# Nanobody substitutions at a strand-rich site on a Paenibacillus DUF3862 protein

A lone phenylalanine stood out among the mostly polar and aliphatic side chains of this site, which lay largely on the strands of a DUF3862 domain-containing protein from Paenibacillus. Structures and outcomes were computed rather than measured, and each verdict on binding came from a predicted score for the interface.

Target sequence (possibly one domain of the protein): MESPSGNTGSAEKVEITKEKYDKINNGMTYKEIIKIVGGKGETITETGEEGSDLHGIGVMYRGKGEVGASATFIFVGDKLQAKSQFGLQ

Starting nanobody: QVQLQESGGGLVQAGGSLRLSCAVSGITSNIDDAYWYRQAPGKQRELVAIIFSNGLRLYADSAKGRFTISRDNTKNTVYLQMDNLKPEDTAVYYCNASDRRKNYWGQGTQVTVSS

Predicted structure:
């Protein structure tokens, strides 16, 4: 049985690996990160007006690796400004 | 080797305040961004606050209006002032600091808020 191509936007339960995390750099948009990881993360914080240069959004992904592994990405003005991870492999 | 040491946790009554500190040592350049996270038993580690190198601060919805993140670059120390504490704030609090795209974690400090 052939598996469907499990690409961008096809699965709601997306997990990030350390390899994918390392490909994500400041200045990327959330759309670009979605393509790398294979889906949206969970929005954990949002402030300011959408579309403004002061709009801040924090997104979390569950990760592969240790129990509770995760990555967090913080965007300001639609651009990644900070990232962190715990336990990814 | 970079090390982060949290302090200032403890037991406090609901409505009370605590100030957490995170001393960063062994860093070869300035701290870029600094974070506070928390983790209650059985839960995912969640962001509480971030302070960027340019001084911009963002807070999780659960912390807005009650918590303040700050930093003192001369001491390589990050702070979390927690006011009007609630029992649901009970967790181990972790600081995280980035240095040239690497993130470092502390060992955590327990905060317990009694009703």
């Amino acid at each position: 049985m052939e598996s469907p191509s499990g690409n961008t936007g096809s699965a709601e339960k997306v997990e990030i690996t350390k390899e994918k995390y390392d490909k994500i750099n400041n200045g990327m948009t959330y759309k670009e990160i979605i393509k790398i990881v294979g889906g949206k993360g969970e929005t954990i914080t949002e402030t300011g007006e959408e579309g403004s240069d002061l709009h801040g959004i924090g997104v979390m992904y569950r990760g592969k690796g240790e129990v509770g592994a995760s990555a967090t990405f913080i965007f300001v003005g639609d651009k990644l400004q900070a990232k962190s991870q715990f336990g990814l492999q | 080797q970079v090390q982060l040491q949290e302090s200032g946790g403890g037991l406090v009554q609901a409505g009370g305040s605590l100030r957490l500190s995170c001393a960063v040592s062994g860093i070869t350049s300035n701290i870029d961004d600094a974070y506070w996270y928390r983790q209650a038993p059985g839960k995912q580690r969640e962001l509480v606050a971030i302070i960027f190198s340019n001084g911009l601060r963002l807070y999780a919805d659960s912390a807005k209006g009650r918590f303040t993140i700050s930093r003192d670059n001369t001491k390589n120390t990050v702070y979390l002032q927690m006011d009007n504490l609630k029992p649901e704030d009970t967790a181990v609090y972790y600081c995280n600091a980035s240095d040239r795209r690497k993130n470092y974690w502390g060992q955590g400090t327990q905060v317990t808020v009694s009703s």

Numbering ran sequentially along each chain, without an antibody scheme. At the start, the target's phenylalanine, Phe86, lay against nanobody framework residues Arg45 and Trp105, while CDR2 covered target Ile74 and Val76. Each trial made substitutions in the running best and was compared with it.

## 1. I50V

I50V left predicted binding about the same, so the starting design stayed. Ile50 in CDR2 had rested on target Ile74. Valine is one carbon shorter, but its position was too uncertain to tell whether that contact survived.

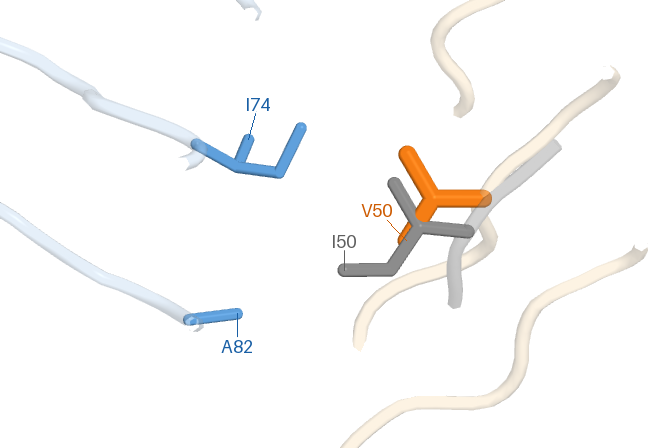
I50V near target Ile74 and Ala82, with the old side chain gray, the new one orange and target residues blue. Only one of the repeated predictions is pictured each time, with dashes for its possible hydrogen bonds; the text follows the consensus of the predictions, so the two can differ.

## 2. R101S and N103E

R101S with N103E was comparable by the score and was not kept. In CDR3, neither residue at position 101 held a steady contact. Glu103 preserved Asn103's packing on target Ser84 and added hydrogen bonds to target Tyr21 and the Gln85 backbone, while framework Tyr37 gained packing on Ser84. These additions brought no net benefit.

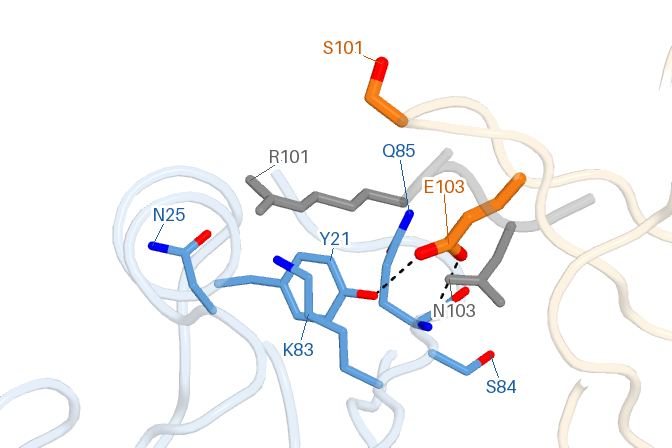
N103E and R101S, with target Tyr21, Lys83, Ser84 and Gln85.

## 3. Y59L

Y59L gave an equivalent predicted binder and was set aside. Both residues at this CDR2 position bonded to target Thr45 through their own backbone, which probably made the ring dispensable.

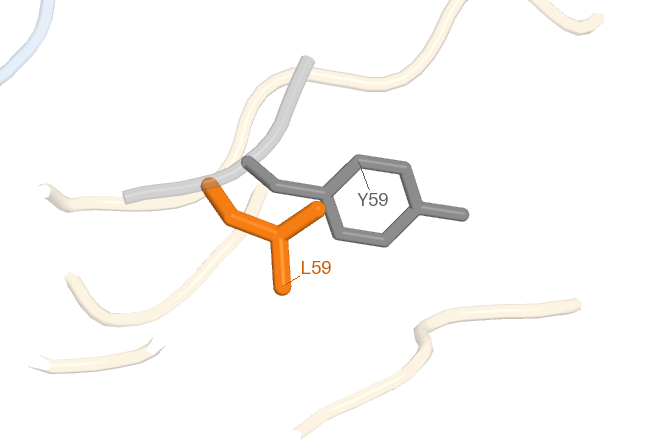
Y59L, with no target residue close enough to draw.

## 4. D33T and Y35I

D33T with Y35I was predicted to bind more weakly and was dropped. In CDR1, Asp33 had only grazed target Gln81 and Ala82, whereas Tyr35 had hydrogen-bonded to the target's Lys83 backbone and packed on Ser84. Isoleucine's side chain cannot form that bond, a plausible cost, but neither replacement was reliably placed or tested alone.

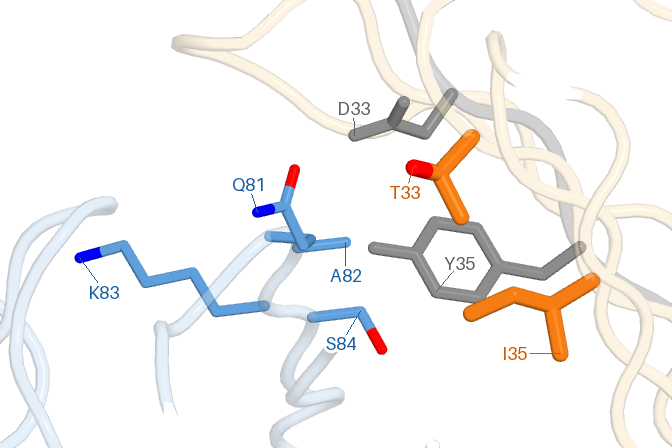
Y35I and D33T beside target Gln81 through Ser84.

## 5. F52Y and N103Y

F52Y plus N103Y made a poorer predicted binder and was discarded. Phe52 in CDR2 had covered target Ile74, Val76, Gln81 and Ala82, and Asn103 had touched Ser84. A hydroxyl on that largely nonpolar patch or extra bulk at 103 might have interfered, but the uncertain pose left this unresolved.

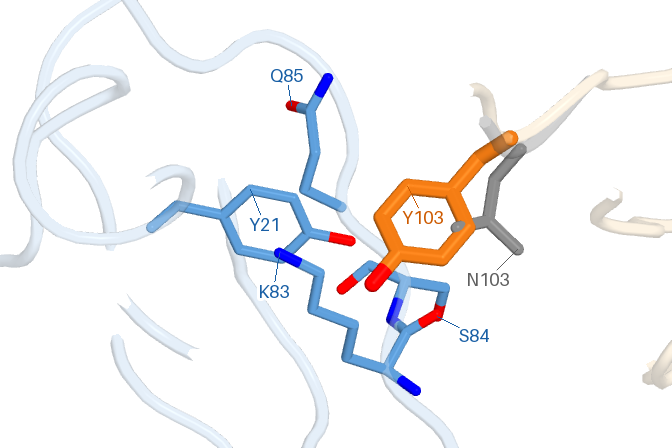
N103Y, laid onto the earlier design's pose, near target Tyr21, Lys83, Ser84 and Gln85.

## 6. L56Y

L56Y was superior by the score and became the running best. Tyrosine kept this CDR2 position's packing on target Val76 and added a hydrogen bond to the target's Leu54 backbone, while nanobody Leu58 gained contact with target Gly56. A long side chain with a polar tip seemed to suit the boundary between strand and loop.

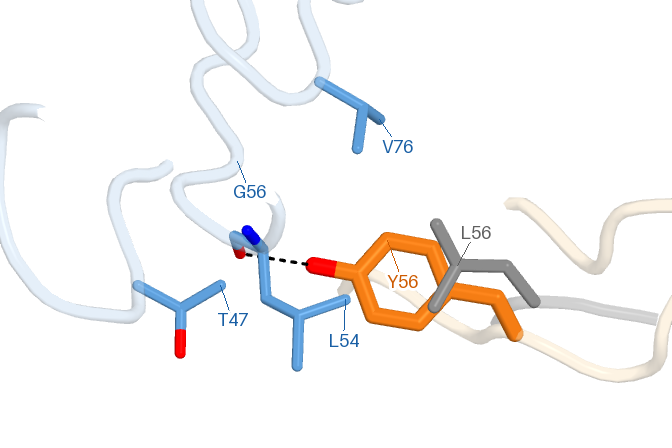
L56Y among target Thr47, Leu54, Gly56 and Val76.

## 7. D33N

With D33N, the nanobody was predicted to bind more tightly, and the substitution was carried forward. Asparagine skimmed target Gln81 and Ala82 just as aspartate had, so contacts did not explain the gain. Removing a charge at the interface edge may have helped.

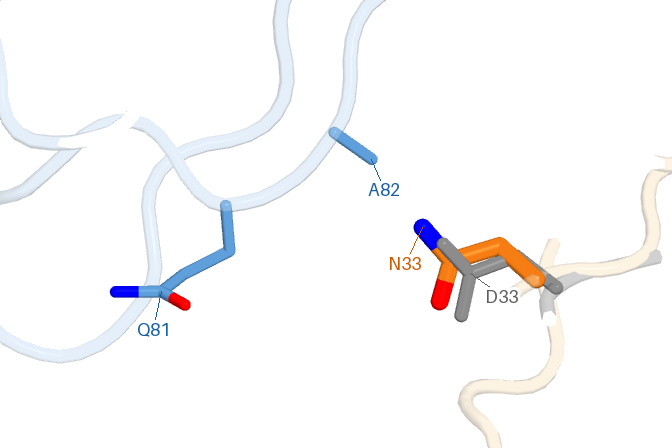
D33N beside target Gln81 and Ala82.

## 8. Y35F and Y56H

Y35F with Y56H was far inferior by the score and was rejected. Tyr35 had packed on target Ala82 and Ser84, Tyr56 on Val76, and they had bonded to the target backbone at Lys83 and Leu54, respectively. Both hydroxyls were removed together and no dependable pose emerged, so the loss could not be assigned to either.

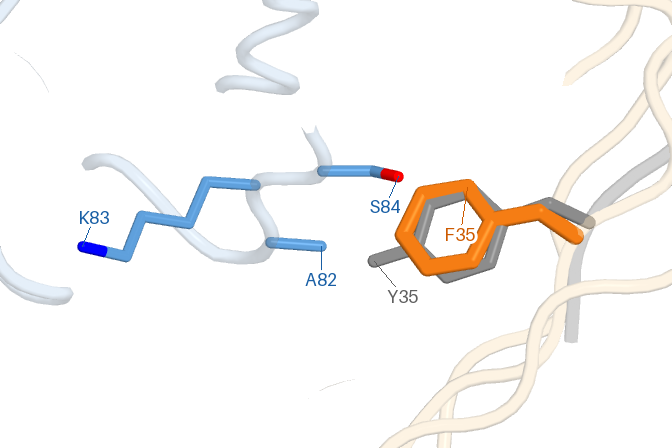
Y35F near target Ala82, Lys83 and Ser84.

## 9. F52L

F52L produced a better predicted binder and was adopted. Of the four target residues under the phenylalanine, leucine retained only Gln81. However, nanobody Asn33 now bonded to the target's Gln81 backbone and packed on Ala82, and Tyr56 bonded to the target's Gly56 backbone. Nanobody Tyr35 lost its packing on Ala82, and framework Gln44 and Arg45 lost bonds to the target backbone at Ala69 and Gly68. The smaller side chain perhaps let CDR1 and CDR2 settle more favorably.

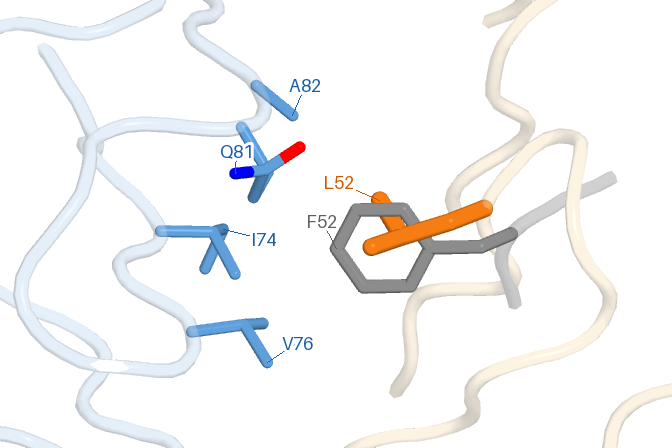
F52L facing target Ile74, Val76, Gln81 and Ala82.

## 10. Y56K

Y56K scarcely altered predicted binding, and tyrosine stayed. Lysine kept the bond to the target's Leu54 backbone and the packing on Val76, but lost the Gly56 bond and Leu54 packing. Nanobody Leu52 gained contact with target Ile74. Lysine's hydrocarbon stem and hydrogen-bond-donating tip apparently substituted adequately for tyrosine.

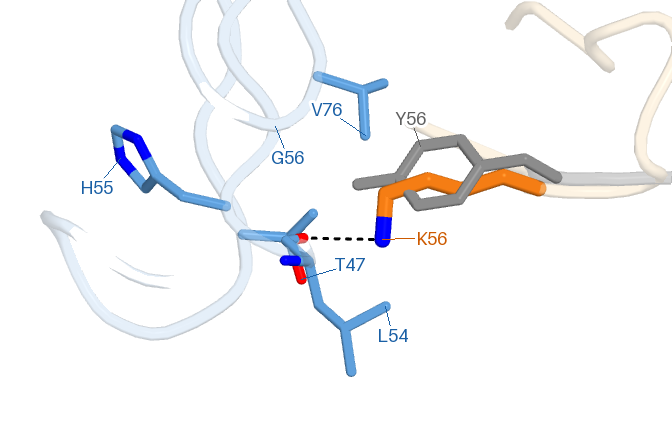
Y56K with target Thr47, Leu54, His55, Gly56 and Val76.

## 11. Y56H and Y59M

Y56H and Y59M together gave a much poorer predicted binder, which was abandoned. Neither residue could be placed reliably. Methionine could in principle preserve Tyr59's backbone bond to target Thr45, whereas histidine might fall short of the target loop that Tyr56 had reached. Suspicion therefore fell on histidine, though it was never tested alone.

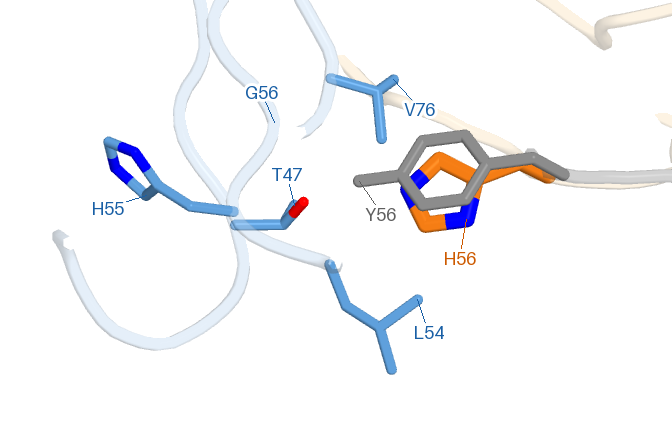
Y56H near target Leu54, His55, Gly56 and Val76.

## 12. L52K and Y56I

The L52K and Y56I variant was predicted to bind far more weakly and was not retained. It replaced the leucine on target Gln81 with a charged residue and removed tyrosine's capacity to bond to the target's Leu54 and Gly56 backbone. Either could have mattered, and the pose was unresolved.

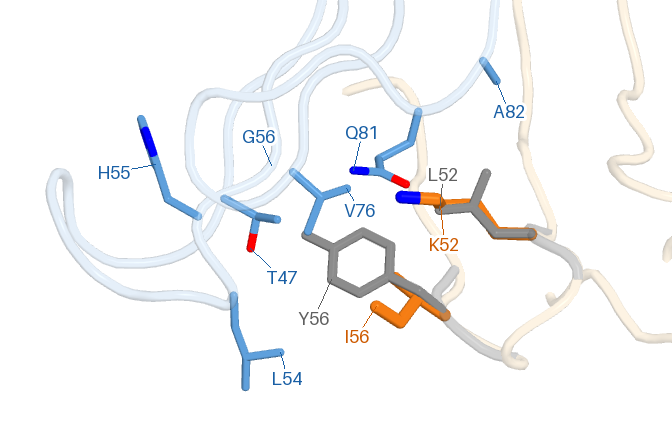
Y56I and L52K, laid onto the earlier design's pose, with target Leu54, Gly56, Val76, Gln81 and Ala82.

## 13. N103D

N103D was on a par with the running best by the score, so asparagine remained. Aspartate exchanged a bond to the target's Lys83 backbone and packing on Ser84 for a bond to target Tyr21. As in trial 2, an acid here reached Tyr21 without a net gain.

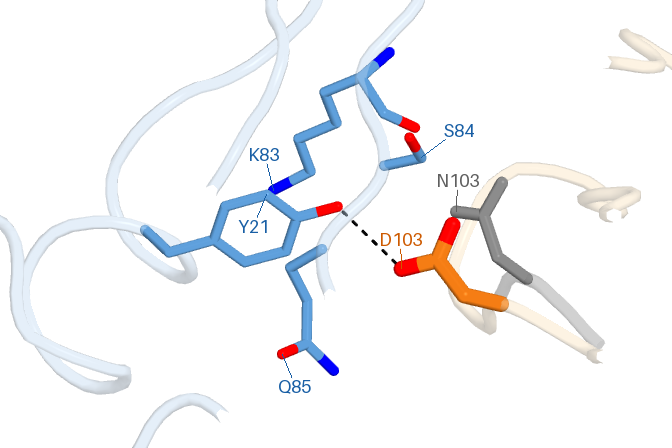
N103D with target Tyr21, Lys83, Ser84 and Gln85.

## 14. L58H

L58H yielded a far poorer predicted binder and was rejected. Leu58 in CDR2 had nestled against target Thr45, Thr47, Gly56, Ile57 and Ile74. Histidine had no well-defined placement, and its flat, polar ring probably suited this close packing badly.

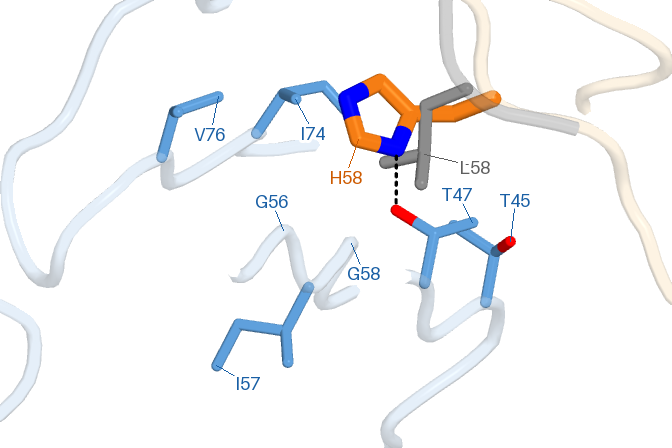
L58H amid target Thr45, Thr47, Gly56, Ile57 and Ile74.

## 15. Y56E

Y56E was predicted to bind much more weakly, leaving tyrosine in place. Glutamate's position was uncertain, but its carboxylate cannot donate hydrogen bonds to backbone carbonyls, as tyrosine and lysine can. Negative charge may thus have been unwelcome beside target Leu54, Gly56 and Val76.

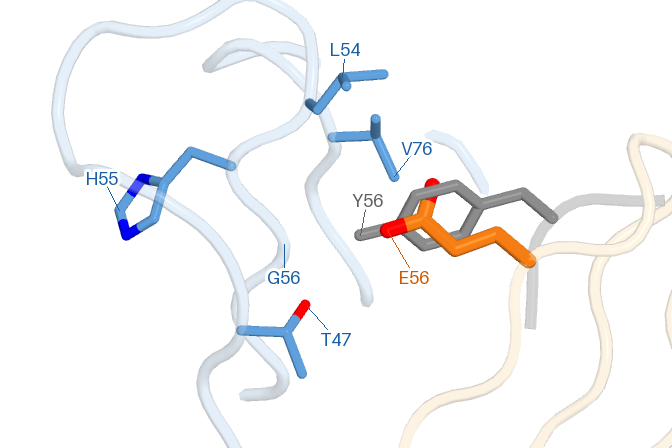
Y56E near target Leu54, His55, Gly56 and Val76.

## 16. S98N and R101G

S98N with R101G was a better predicted binder and took over as the running best. In CDR3, Ser98 had lacked a steady contact, but Asn98 bonded to the target's Lys83 backbone, while Asn103 lost its bond there. Nanobody Tyr35 regained packing on target Ala82. Position 101 still made no steady contact, although glycine could have altered the loop, so credit remained with the pair.

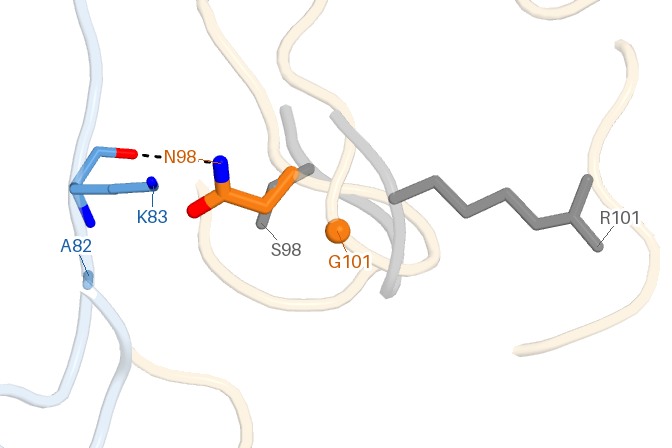
S98N and R101G, with target Ala82 and Lys83.

## 17. L58I and Y59L

L58I with Y59L proved inferior by the score and was dropped. Ile58 still touched target Thr45, Thr47 and Gly56 but lost Ile57 and Ile74, while Leu59 kept the backbone bond to Thr45. Since Y59L had been neutral in an earlier background, isoleucine's different branching was the likelier cause.

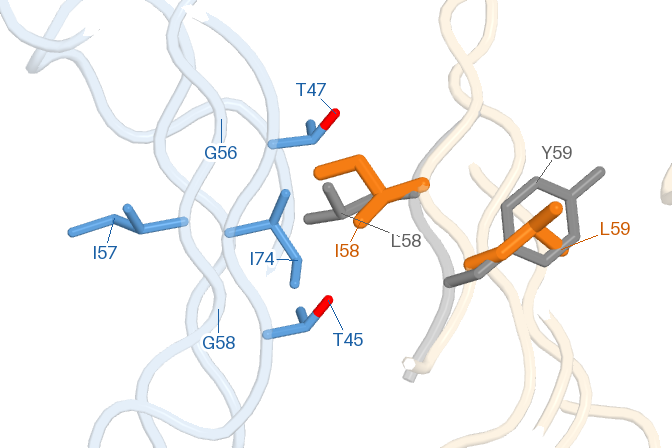
L58I and Y59L, with target Thr45, Thr47, Gly56, Ile57 and Ile74.

## 18. D99Y and K102E

D99Y with K102E was predicted to bind more tightly and was kept. Neither CDR3 position steadily contacted the target before or after, so direct contacts offered no explanation. Loop shape or charge may have contributed.

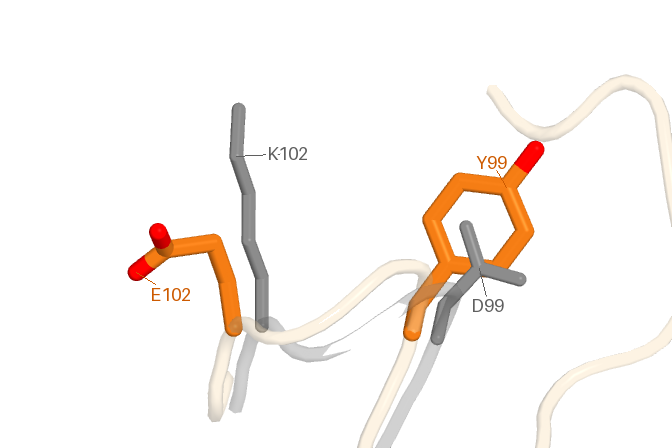
D99Y and K102E, with no target residue close enough to draw.

## The final design and what the predictions favor

The overall best came from trial 18 and carried D33N, F52L, L56Y, S98N, D99Y, R101G and K102E. It was a far better predicted binder than the start, with a confidently modelled interface.

Final nanobody: QVQLQESGGGLVQAGGSLRLSCAVSGITSNIDNAYWYRQAPGKQRELVAIILSNGYRLYADSAKGRFTISRDNTKNTVYLQMDNLKPEDTAVYYCNANYRGENYWGQGTQVTVSS

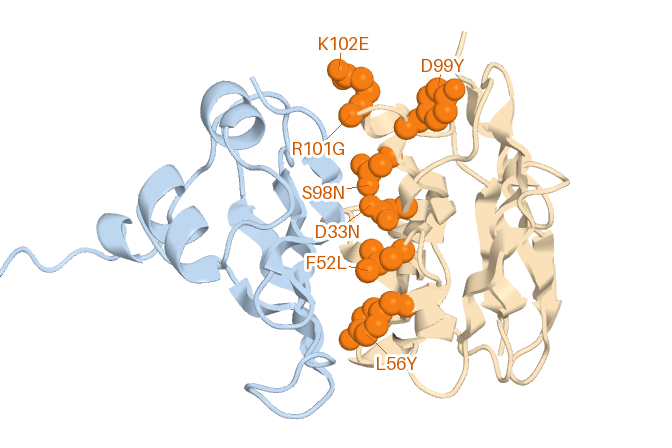
The final complex, with the target pale blue, the nanobody pale orange and side chains that differ from the start as orange spheres.

The predictions favored polar groups along the target's Gln81 to Gln85 strand, supplied by nanobody Asn33, Tyr35, Asn96, Asn98 and Asn103, with many bonds directed at its backbone. Framework Tyr37 bonded to target Thr72 and Ser84, and Arg45 and Trp105 covered Phe86, although these framework positions were never varied.

In CDR2, the predictions favored leucine at 58 for close packing, leucine over phenylalanine at 52, and a long hydrogen-bond donor at 56, either tyrosine or lysine. Position 59 contributed through its backbone and tolerated leucine. They disfavored histidine at 58 and glutamate at 56 most clearly. On weaker evidence from paired substitutions, they also argued against isoleucine at 58, histidine or isoleucine at 56, tyrosine or lysine at 52, tyrosine at 103, and removing the hydroxyl of Tyr35.